The starting design was an antibody Fv modelled against the ATP-dependent Clp protease adapter protein ClpS from Actinomycetota. No binding was measured; all structures and outcomes here were predicted.

Target sequence: MASVKPLRRSSTKSDVASETTVVTQRPWHVVVWNDPVTPMKVVVVVFKKVFGYSNNKCTQLMLSVHHDGRAVVWSGQRERAESYCVKLQVAGLQSTVEQDS

Starting design: VH: EVTLKESGPALVKPTQTLTLTCTFSGFSLSTSSGHAGWIRQPPGKALEWLANIFWNDIKVYNPSLKNRLTISKDTSKNQVVLTMTNMDPVDTATYYCARDRMRFFDVWGQGTMVTVSS VL: DIQMTQSPSSLSASVGDRVTITCLASEFIFRVVAWYQQKPGKAPKLLIYAADKLQSGVPSRFSGSGSGTDYTLTISSLQPEDFATYYCQQGDSLPLTFGGGTKVEIK

Backbone model:
């Protein structure tokens, strides 16, 4: 049951209609962690390739990773977050997926 | 207050292996910010980076010296160790350890002068 | 490797002067530049990191600026204690590399 957890006591599916119409889900965050080896230019290129962001946004995310040790680089649905995380890892970056508590 | 202190021999002979130890005080190398590096400075010359070791034991070396350098740490002793093989008179320098923070060195040891001669 | 070409190699200035030291990177870098002060017989001391951020405990007369290949350290009003050699350092790509140094002498 990887789907959104209903808030009901018993029957799950009957209350899913309210889930499809009124659902506020905490997004899943794709996080990139600072790594001491990867050149800054390479990080910017990877962000541009994976997300298609502007050069300016990719640069700001890279600087946040460097200065803050980590940055949230994308947020949204779990499946897509996991897909982005894999793409970042294949590209050689340290990436994880997390959800707010 | 964070302090670093280098220790090791002041004199080595050509071809010998140099071992330098850096001891941290006031800061734990076992933390997630426990990164360190070694930098040398020949008399009257510029600074040269040698190696870094990071909290997660990733190690990086100056490629011009990589076959001669080994860096390690002992977090139980709060120490970082640099080994440099096949010493030569051109390696005569003051050797510094330093704390790495975001690819810069924010705290330095006082340095130890190493002379390589017969 | 990214070379940092520092200029001038030395300069003389009077107390109260504005001093500017430059560092040219051999290729574009993303402002991952530090400036160090080294007094005779002492270890280097970090002054500026990330091109323009002042390290804690460093007097505000020190400032950094620049982007791309051109980086500067400025001392707005030179003091007698600022007699030293200054080094830039890039951290954008390994190996970490330093400039050749600028010796600042007080007239």
């Amino acid at each position: 049951m990887a789907s959104v957890k209903p808030l009901r006591r018993s029957s799950t599916k009957s209350d899913v209609a309210s889930e499809t119409t009124v659902v506020t889900q905490r997004p899943w965050h794709v996080v990139v962690w600072n790594d001491p080896v990867t050149p800054m230019k390479v990080v910017v290129v990877v962000f541009k390739k994976v997300f298609g962001y502007s050069n300016n946004k990719c640069t700001q995310l890279m600087l946040s990773v460097h200065h803050d040790g980590r940055a949230v680089v994308w947020s949204g649905q779990r499946e897509r977050a996991e897909s982005y995380c894999v793409k970042l890892q294949v590209a050689g970056l340290q990436s994880t997926v997390e959800q707010d508590s | 207050e964070v302090t670093l202190k280098e220790s090791g021999p002041a004199l080595v002979k050509p071809t010998q292996t140099l071992t330098l130890t850096c001891t941290f005080s006031g800061f734990s190398l076992s933390t997630s910010s426990g990164h360190a590096g070694w930098i040398r400075q020949p008399p009257g010359k510029a600074l040269e980076w040698l190696a870094n070791i990071f909290w997660n034991d990733i190690k990086v070396y100056n490629p011009s010296l990589k076959n001669r350098l080994t860096i390690s740490k002992d977090t139980s002793k709060n120490q970082v160790v640099l080994t440099m093989t096949n010493m030569d008179p051109v390696d005569t320098a003051t050797y510094y350890c330093a704390r790495d923070r975001m690819r810069f060195f924010d705290v330095w040891g006082q340095g130890t002068m190493v002379t390589v001669s017969s | 490797d990214i070379q940092m070409t520092q200029s001038p190699s030395s300069l003389s200035a009077s107390v109260g002067d504005r001093v500017t030291i430059t560092c040219l990177a051999s290729e574009f870098i993303f402002r991952v530049v530090a400036w160090y002060q080294q007094k005779p017989g002492k270890a280097p001391k970090l002054l500026i990191y990330a091109a323009d951020k002042l390290q804690s405990g460093v007097p505000s007369r020190f400032s950094g600026s620049g982007s791309g290949t051109d980086y500067t350290l400025t001392i707005s009003s030179l003091q007698p204690e600022d007699f030293a050699t200054y080094y830039c350092q890039q951290g954008d790509s390994l190996p970490l590399t330093f400039g050749g140094g600028t010796k600042v002498e007080i007239k």

Residues were numbered sequentially along each chain, without an antibody numbering scheme. Binder residues are marked heavy or light.

The design sat across a target loop, N34 to P39, and the neighbouring helices. In CDR-H2, heavy F54 and I58 rested on target P36. In CDR-H3, heavy R103 hydrogen-bonded to the backbone of target D35 and T38 and lay against M40 and H66, while heavy M102 met target H66 and H67. Light F30, V32 and D92 gathered around target M40, and light E27 and D92 formed salt bridges with target K41.

## Variant 1: light G91->A

Light G91, in CDR-L3, only grazed target M40. With alanine there, predicted binding was worse than for the starting design, which remained the reference, meaning the best design so far. The variant had no reliable pose, so its contacts could not explain the cost of the added methyl group.

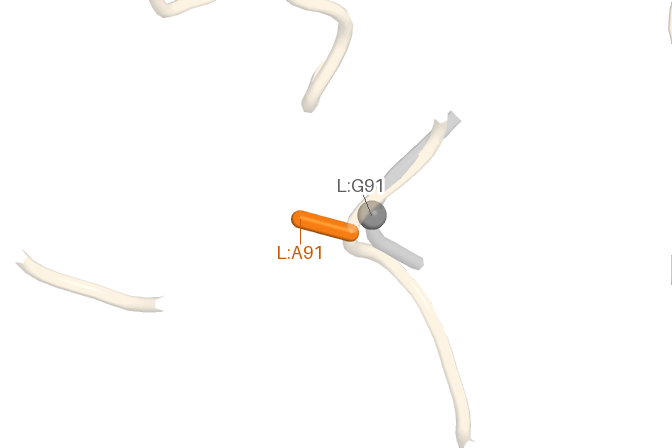
Light G91->A, with the old side chain gray and the new one orange; target residues, blue in the close-ups, were too distant to be drawn here. These views use one predicted model apiece and draw its polar contacts as dashes; some don't hold up in repeat predictions, and the text doesn't count them.

## Variant 2: light S93->Y

Light S93, also in CDR-L3, made marginal contact with target P39 and K41. Set against the reference, the tyrosine variant was far inferior in modelled binding and was dropped. It could not be placed with confidence, perhaps because the ring needed more room than this spot offered.

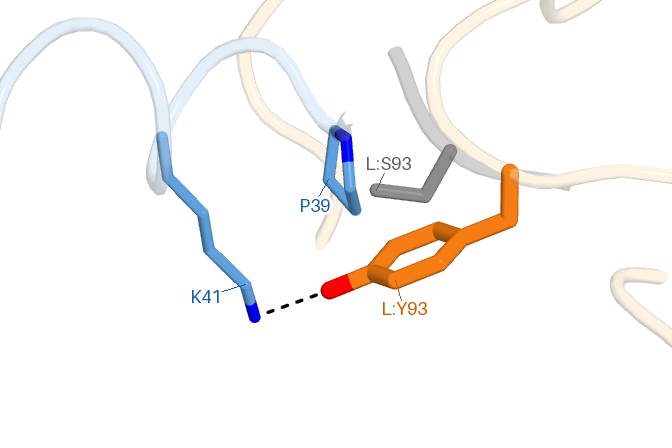
Light S93->Y beside target P39 and K41.

## Variant 3: light D92->L

Light D92, in CDR-L3, lay against target M40, shared a backbone-to-backbone hydrogen bond with it, and formed a salt bridge with target K41. Leucine was expected to weaken binding greatly and was not kept. No dependable pose emerged. Leucine has a similar branched shape but no charge, so losing the pairing with the lysine was a likely cause.

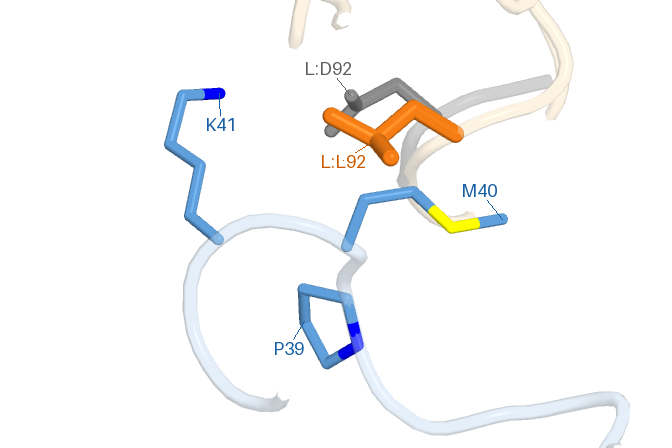
Light D92->L laid onto the reference pose, with target P39, M40 and K41.

## Variant 4: heavy R101->F and light F30->V

Heavy R101, in CDR-H3, had no lasting contact with the target. Light F30, in CDR-L1, spread over target M40, K41, V44, T59 and M62. With both substitutions, predicted affinity increased, and this variant became the reference.

Heavy F101 settled against target H67, as did heavy S33 and H35, the latter also hydrogen-bonding to its backbone. Light V30 still reached target M40, K41 and V44. Heavy R103 lost its bonds to target D35 and T38, and light D92 its packing against target M40. An aromatic ring may have suited the histidine better than a positive charge did, but neither substitution was tested alone.

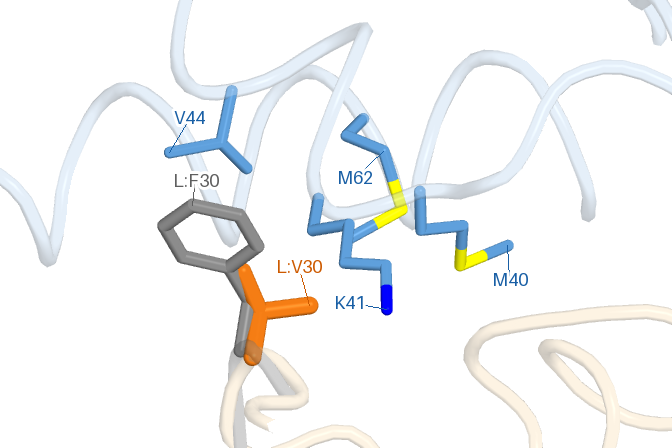
Light F30->V, the old binder laid onto the new pose, with target M40, K41, V44 and M62.

## Variant 5: light D92->F

In the new reference, light D92 hydrogen-bonded to the backbone of target M40 and K41, and lay along K41 in a salt bridge. It was changed to phenylalanine. A large predicted impairment followed, and the reference stood. No trustworthy pose was found; like leucine, the ring probably could not replace a carboxylate at this polar spot.

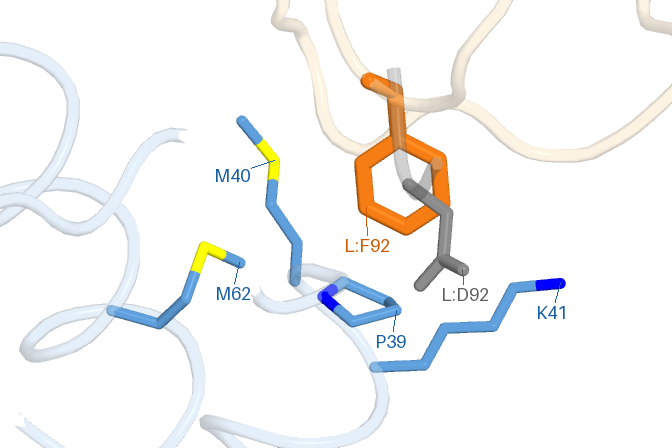
Light D92->F with target P39, M40, K41 and M62.

## Variant 6: light D92->T and light L94->K

Light D92 held target M40 and K41, while light L94, further along CDR-L3, brushed target P36 and V37. Computed binding for this pair was far worse than for the reference, and neither substitution was kept. The pose was uncertain. Threonine removed a negative charge and lysine added a positive one, both plausibly unwelcome near target K41, though their effects could not be separated.

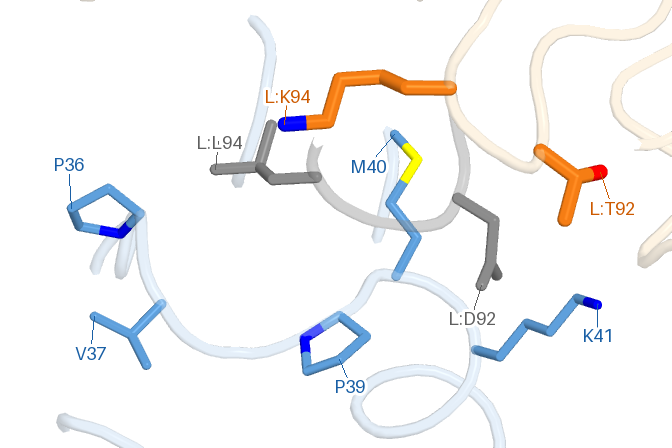
Light D92->T and L94->K with target P36, V37, P39, M40 and K41.

## Variant 7: heavy V60->Y and heavy R103->D

Heavy V60, in CDR-H2, rested on target P36. Heavy R103 at this stage hydrogen-bonded to target H66 and the P36 backbone, and lay against M40 and H66. Compared with the reference, the variant was far inferior in predicted binding and was set aside. It had no credible placement. Aspartate lacks arginine's reach and its donors for backbone carbonyls, although the bulkier tyrosine may also have contributed.

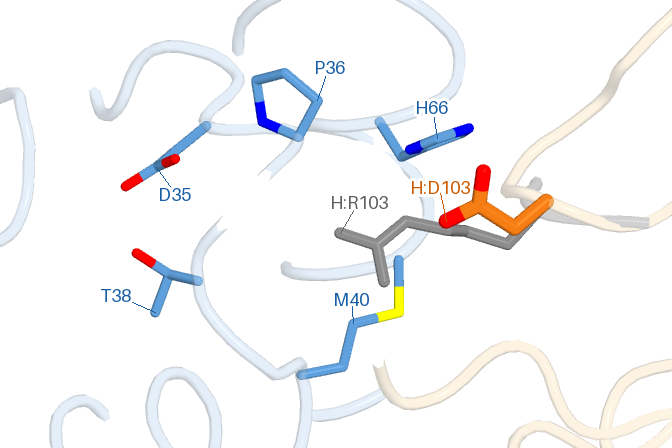
Heavy R103->D laid onto the reference pose, with target D35, P36, T38, M40 and H66.

## Variant 8: light V30->D and light L94->F

Light V30 sat against target M40, K41 and V44, and light L94 skimmed target P36 and V37. Together the substitutions were expected to weaken binding, so the reference was retained.

Light D30 hydrogen-bonded to target T59 in place of the earlier packing, and light F94 leaned on target V37. Heavy R103 regained its bond to target T38, but heavy S33 and H35 left target H67. Placing a charge on a largely nonpolar patch may have cost more than the new bond returned, though that substitution was not isolated.

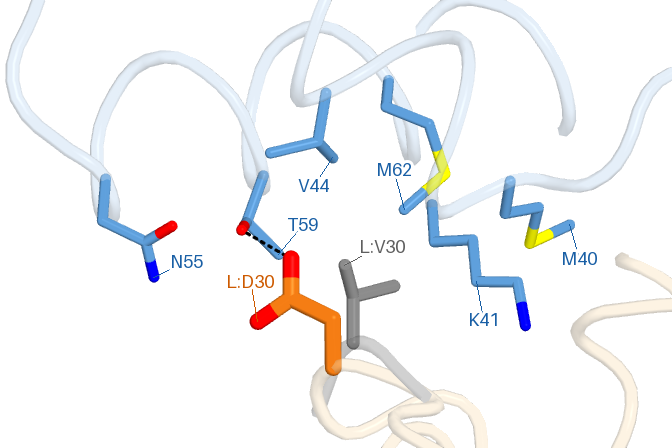
Light V30->D with target M40, K41, V44, N55, T59 and M62.

## Variant 9: heavy D100->Q

Heavy D100, in CDR-H3, hydrogen-bonded to target H66. With glutamine in its place, modelled affinity rose, and the variant became the reference.

Heavy Q100 made no persistent target contact, and heavy S33 and H35 lost theirs with target H67. However, heavy M102 now lay against target H66, and heavy R103 again bonded to the backbone of target D35 and T38. The benefit was probably indirect: removing the charge may have let CDR-H3 settle differently.

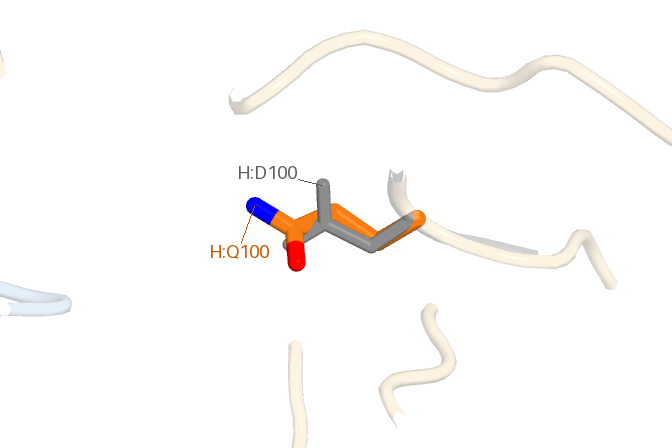
Heavy D100->Q, the old binder laid onto the new pose, with no target residue near enough to draw.

## Variant 10: light G91->A

Light G91, still just grazing target M40, was changed to alanine in the updated reference. Predicted binding was enhanced, and the substitution was carried forward. Alanine touched M40 just as faintly, so the contacts did not explain the gain. Since the same substitution had fared worse in variant 1, its effect apparently depended on the changes adopted in between.

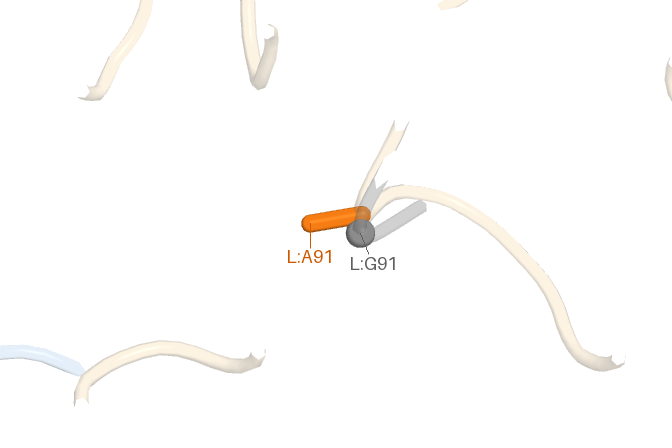
Light G91->A, with no target residue close enough to appear.

## Variant 11: heavy R103->G

Heavy R103 bonded to the backbone of target D35 and T38 and lay across P36 and M40. With glycine, computed binding was far worse than for the reference, so arginine stayed. Heavy G103 had no stable contact, and the pose shifted. Heavy F54 lost target N34, heavy M102 lost target H66, and light V30 lost target M62, suggesting that the arginine had helped position both chains.

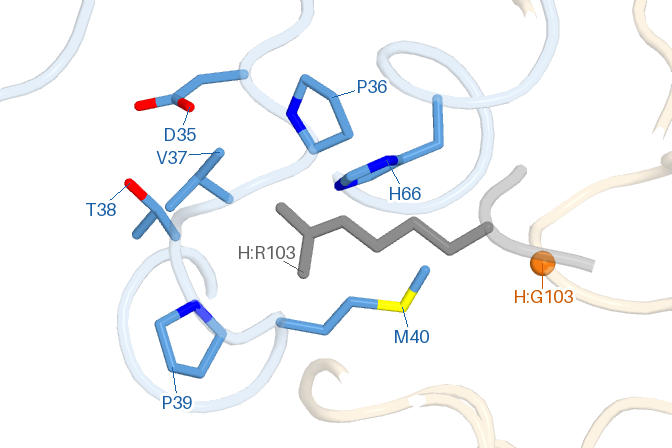
Heavy R103->G with target D35 through M40 and H66.

## Variant 12: light V30->Q and light D92->W

Light V30 touched target M40, K41 and M62. Light D92 bonded to the backbone of target M40 and K41 and rested against K41. Modelled binding of the variant was far inferior to that of the reference, and it was discarded. No reliable pose was obtained. Tryptophan probably could not mimic the small hydrogen-bond acceptor it replaced, while glutamine's share remained unknown.

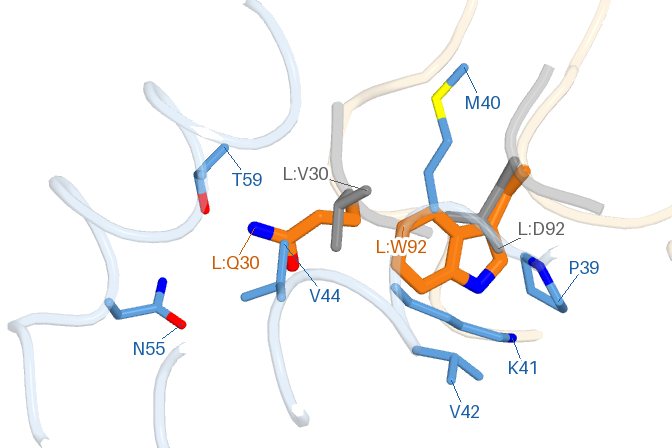
Light D92->W and V30->Q laid onto the reference pose, with target P39 through V42, V44, N55 and T59.

## Variant 13: heavy I58->V and light F28->L

Heavy I58 rested on target P36, and light F28, in CDR-L1, bonded to target K41 through its own backbone. The substitutions were expected to leave binding about unchanged and were not adopted. Both contacts survived, and heavy F54 additionally met target D35. Valine apparently still covered the proline, and a backbone bond need not depend on the side chain.

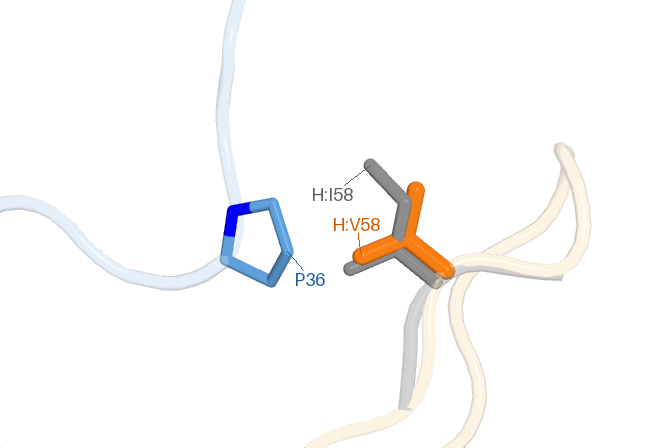
Heavy I58->V next to target P36.

## Variant 14: heavy F54->L

Heavy F54 lay against target N34 and P36. With leucine there, predicted affinity stayed about level, and the reference was kept. Heavy L54 retained P36 but not N34, and heavy V60 came into contact with target P36. Nonpolar cover for the proline seemed to matter more than an aromatic ring.

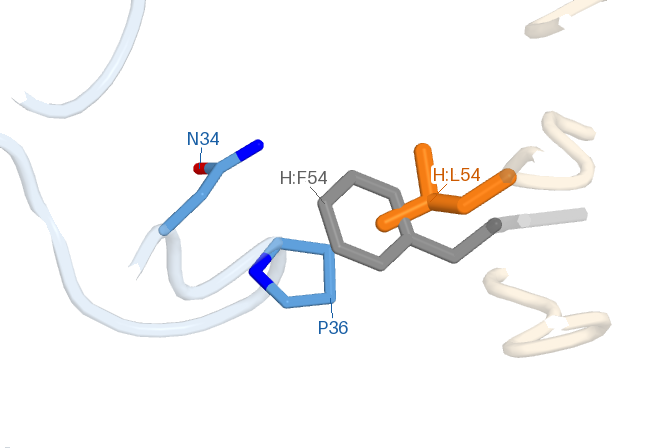
Heavy F54->L with target N34 and P36.

## Variant 15: heavy R103->K and light V30->S

Heavy R103 gripped the target loop at D35, P36 and T38 and touched M40, while light V30 covered target M40, K41 and M62. They were changed to lysine and serine. Predicted binding was severely impaired, and the reference stood. The variant could not be placed reliably. Lysine kept the charge but lacked arginine's flat array of donors, and serine offered less nonpolar surface; either could have been responsible.

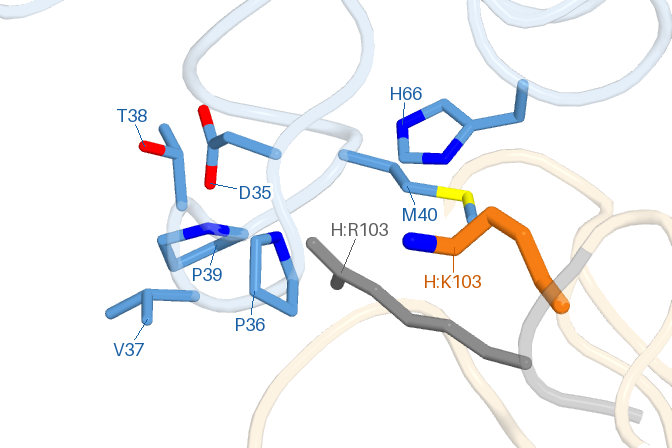
Heavy R103->K laid onto the reference pose, with target D35 through M40 and H66.

## The final design and what the target favored

Variant 10 was the best overall, carrying heavy D100->Q, heavy R101->F, light F30->V and light G91->A. Its predicted binding was far better than that of the starting design, and its interface was modelled with confidence.

Final design: VH: EVTLKESGPALVKPTQTLTLTCTFSGFSLSTSSGHAGWIRQPPGKALEWLANIFWNDIKVYNPSLKNRLTISKDTSKNQVVLTMTNMDPVDTATYYCARQFMRFFDVWGQGTMVTVSS VL: DIQMTQSPSSLSASVGDRVTITCLASEFIVRVVAWYQQKPGKAPKLLIYAADKLQSGVPSRFSGSGSGTDYTLTISSLQPEDFATYYCQQADSLPLTFGGGTKVEIK

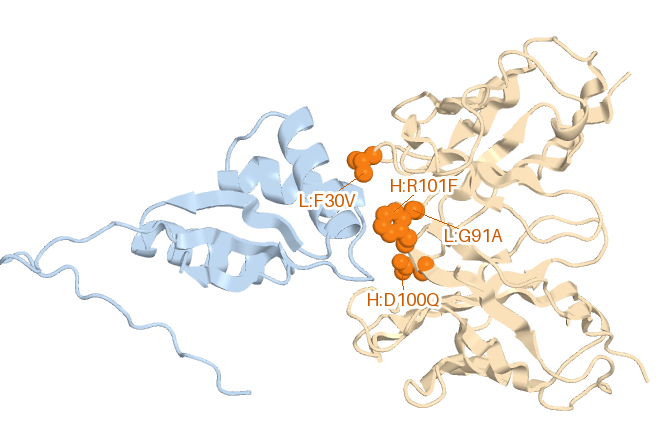
The whole final complex, with the target pale blue, the binder pale orange, and side chains that differ from the start as orange spheres.

The predictions most strongly favored arginine at heavy 103, bonding to the backbone of target D35 and T38, and aspartate at light 92, meeting target M40 and K41 where the loop entered a helix. Every variant replacing either fared far worse.

Around these anchors, the predictions favored nonpolar side chains: heavy F101 and M102 against target L63, H66 and H67, and light V30 and V32 around target M40. Heavy 54 and 58 tolerated smaller hydrophobic residues over target P36, while light E27 supplied a negative partner for target K41. Glutamine was preferred to aspartate at heavy 100, and alanine to glycine at light 91 only in the later background.

The predictions argued against hydrophobic residues at light 92, tyrosine at light 93 and removal of the heavy 103 side chain. Polar residues at light 30 and changes at light 94 also appeared only in poorer variants, but always alongside another substitution, so the case against them was less certain.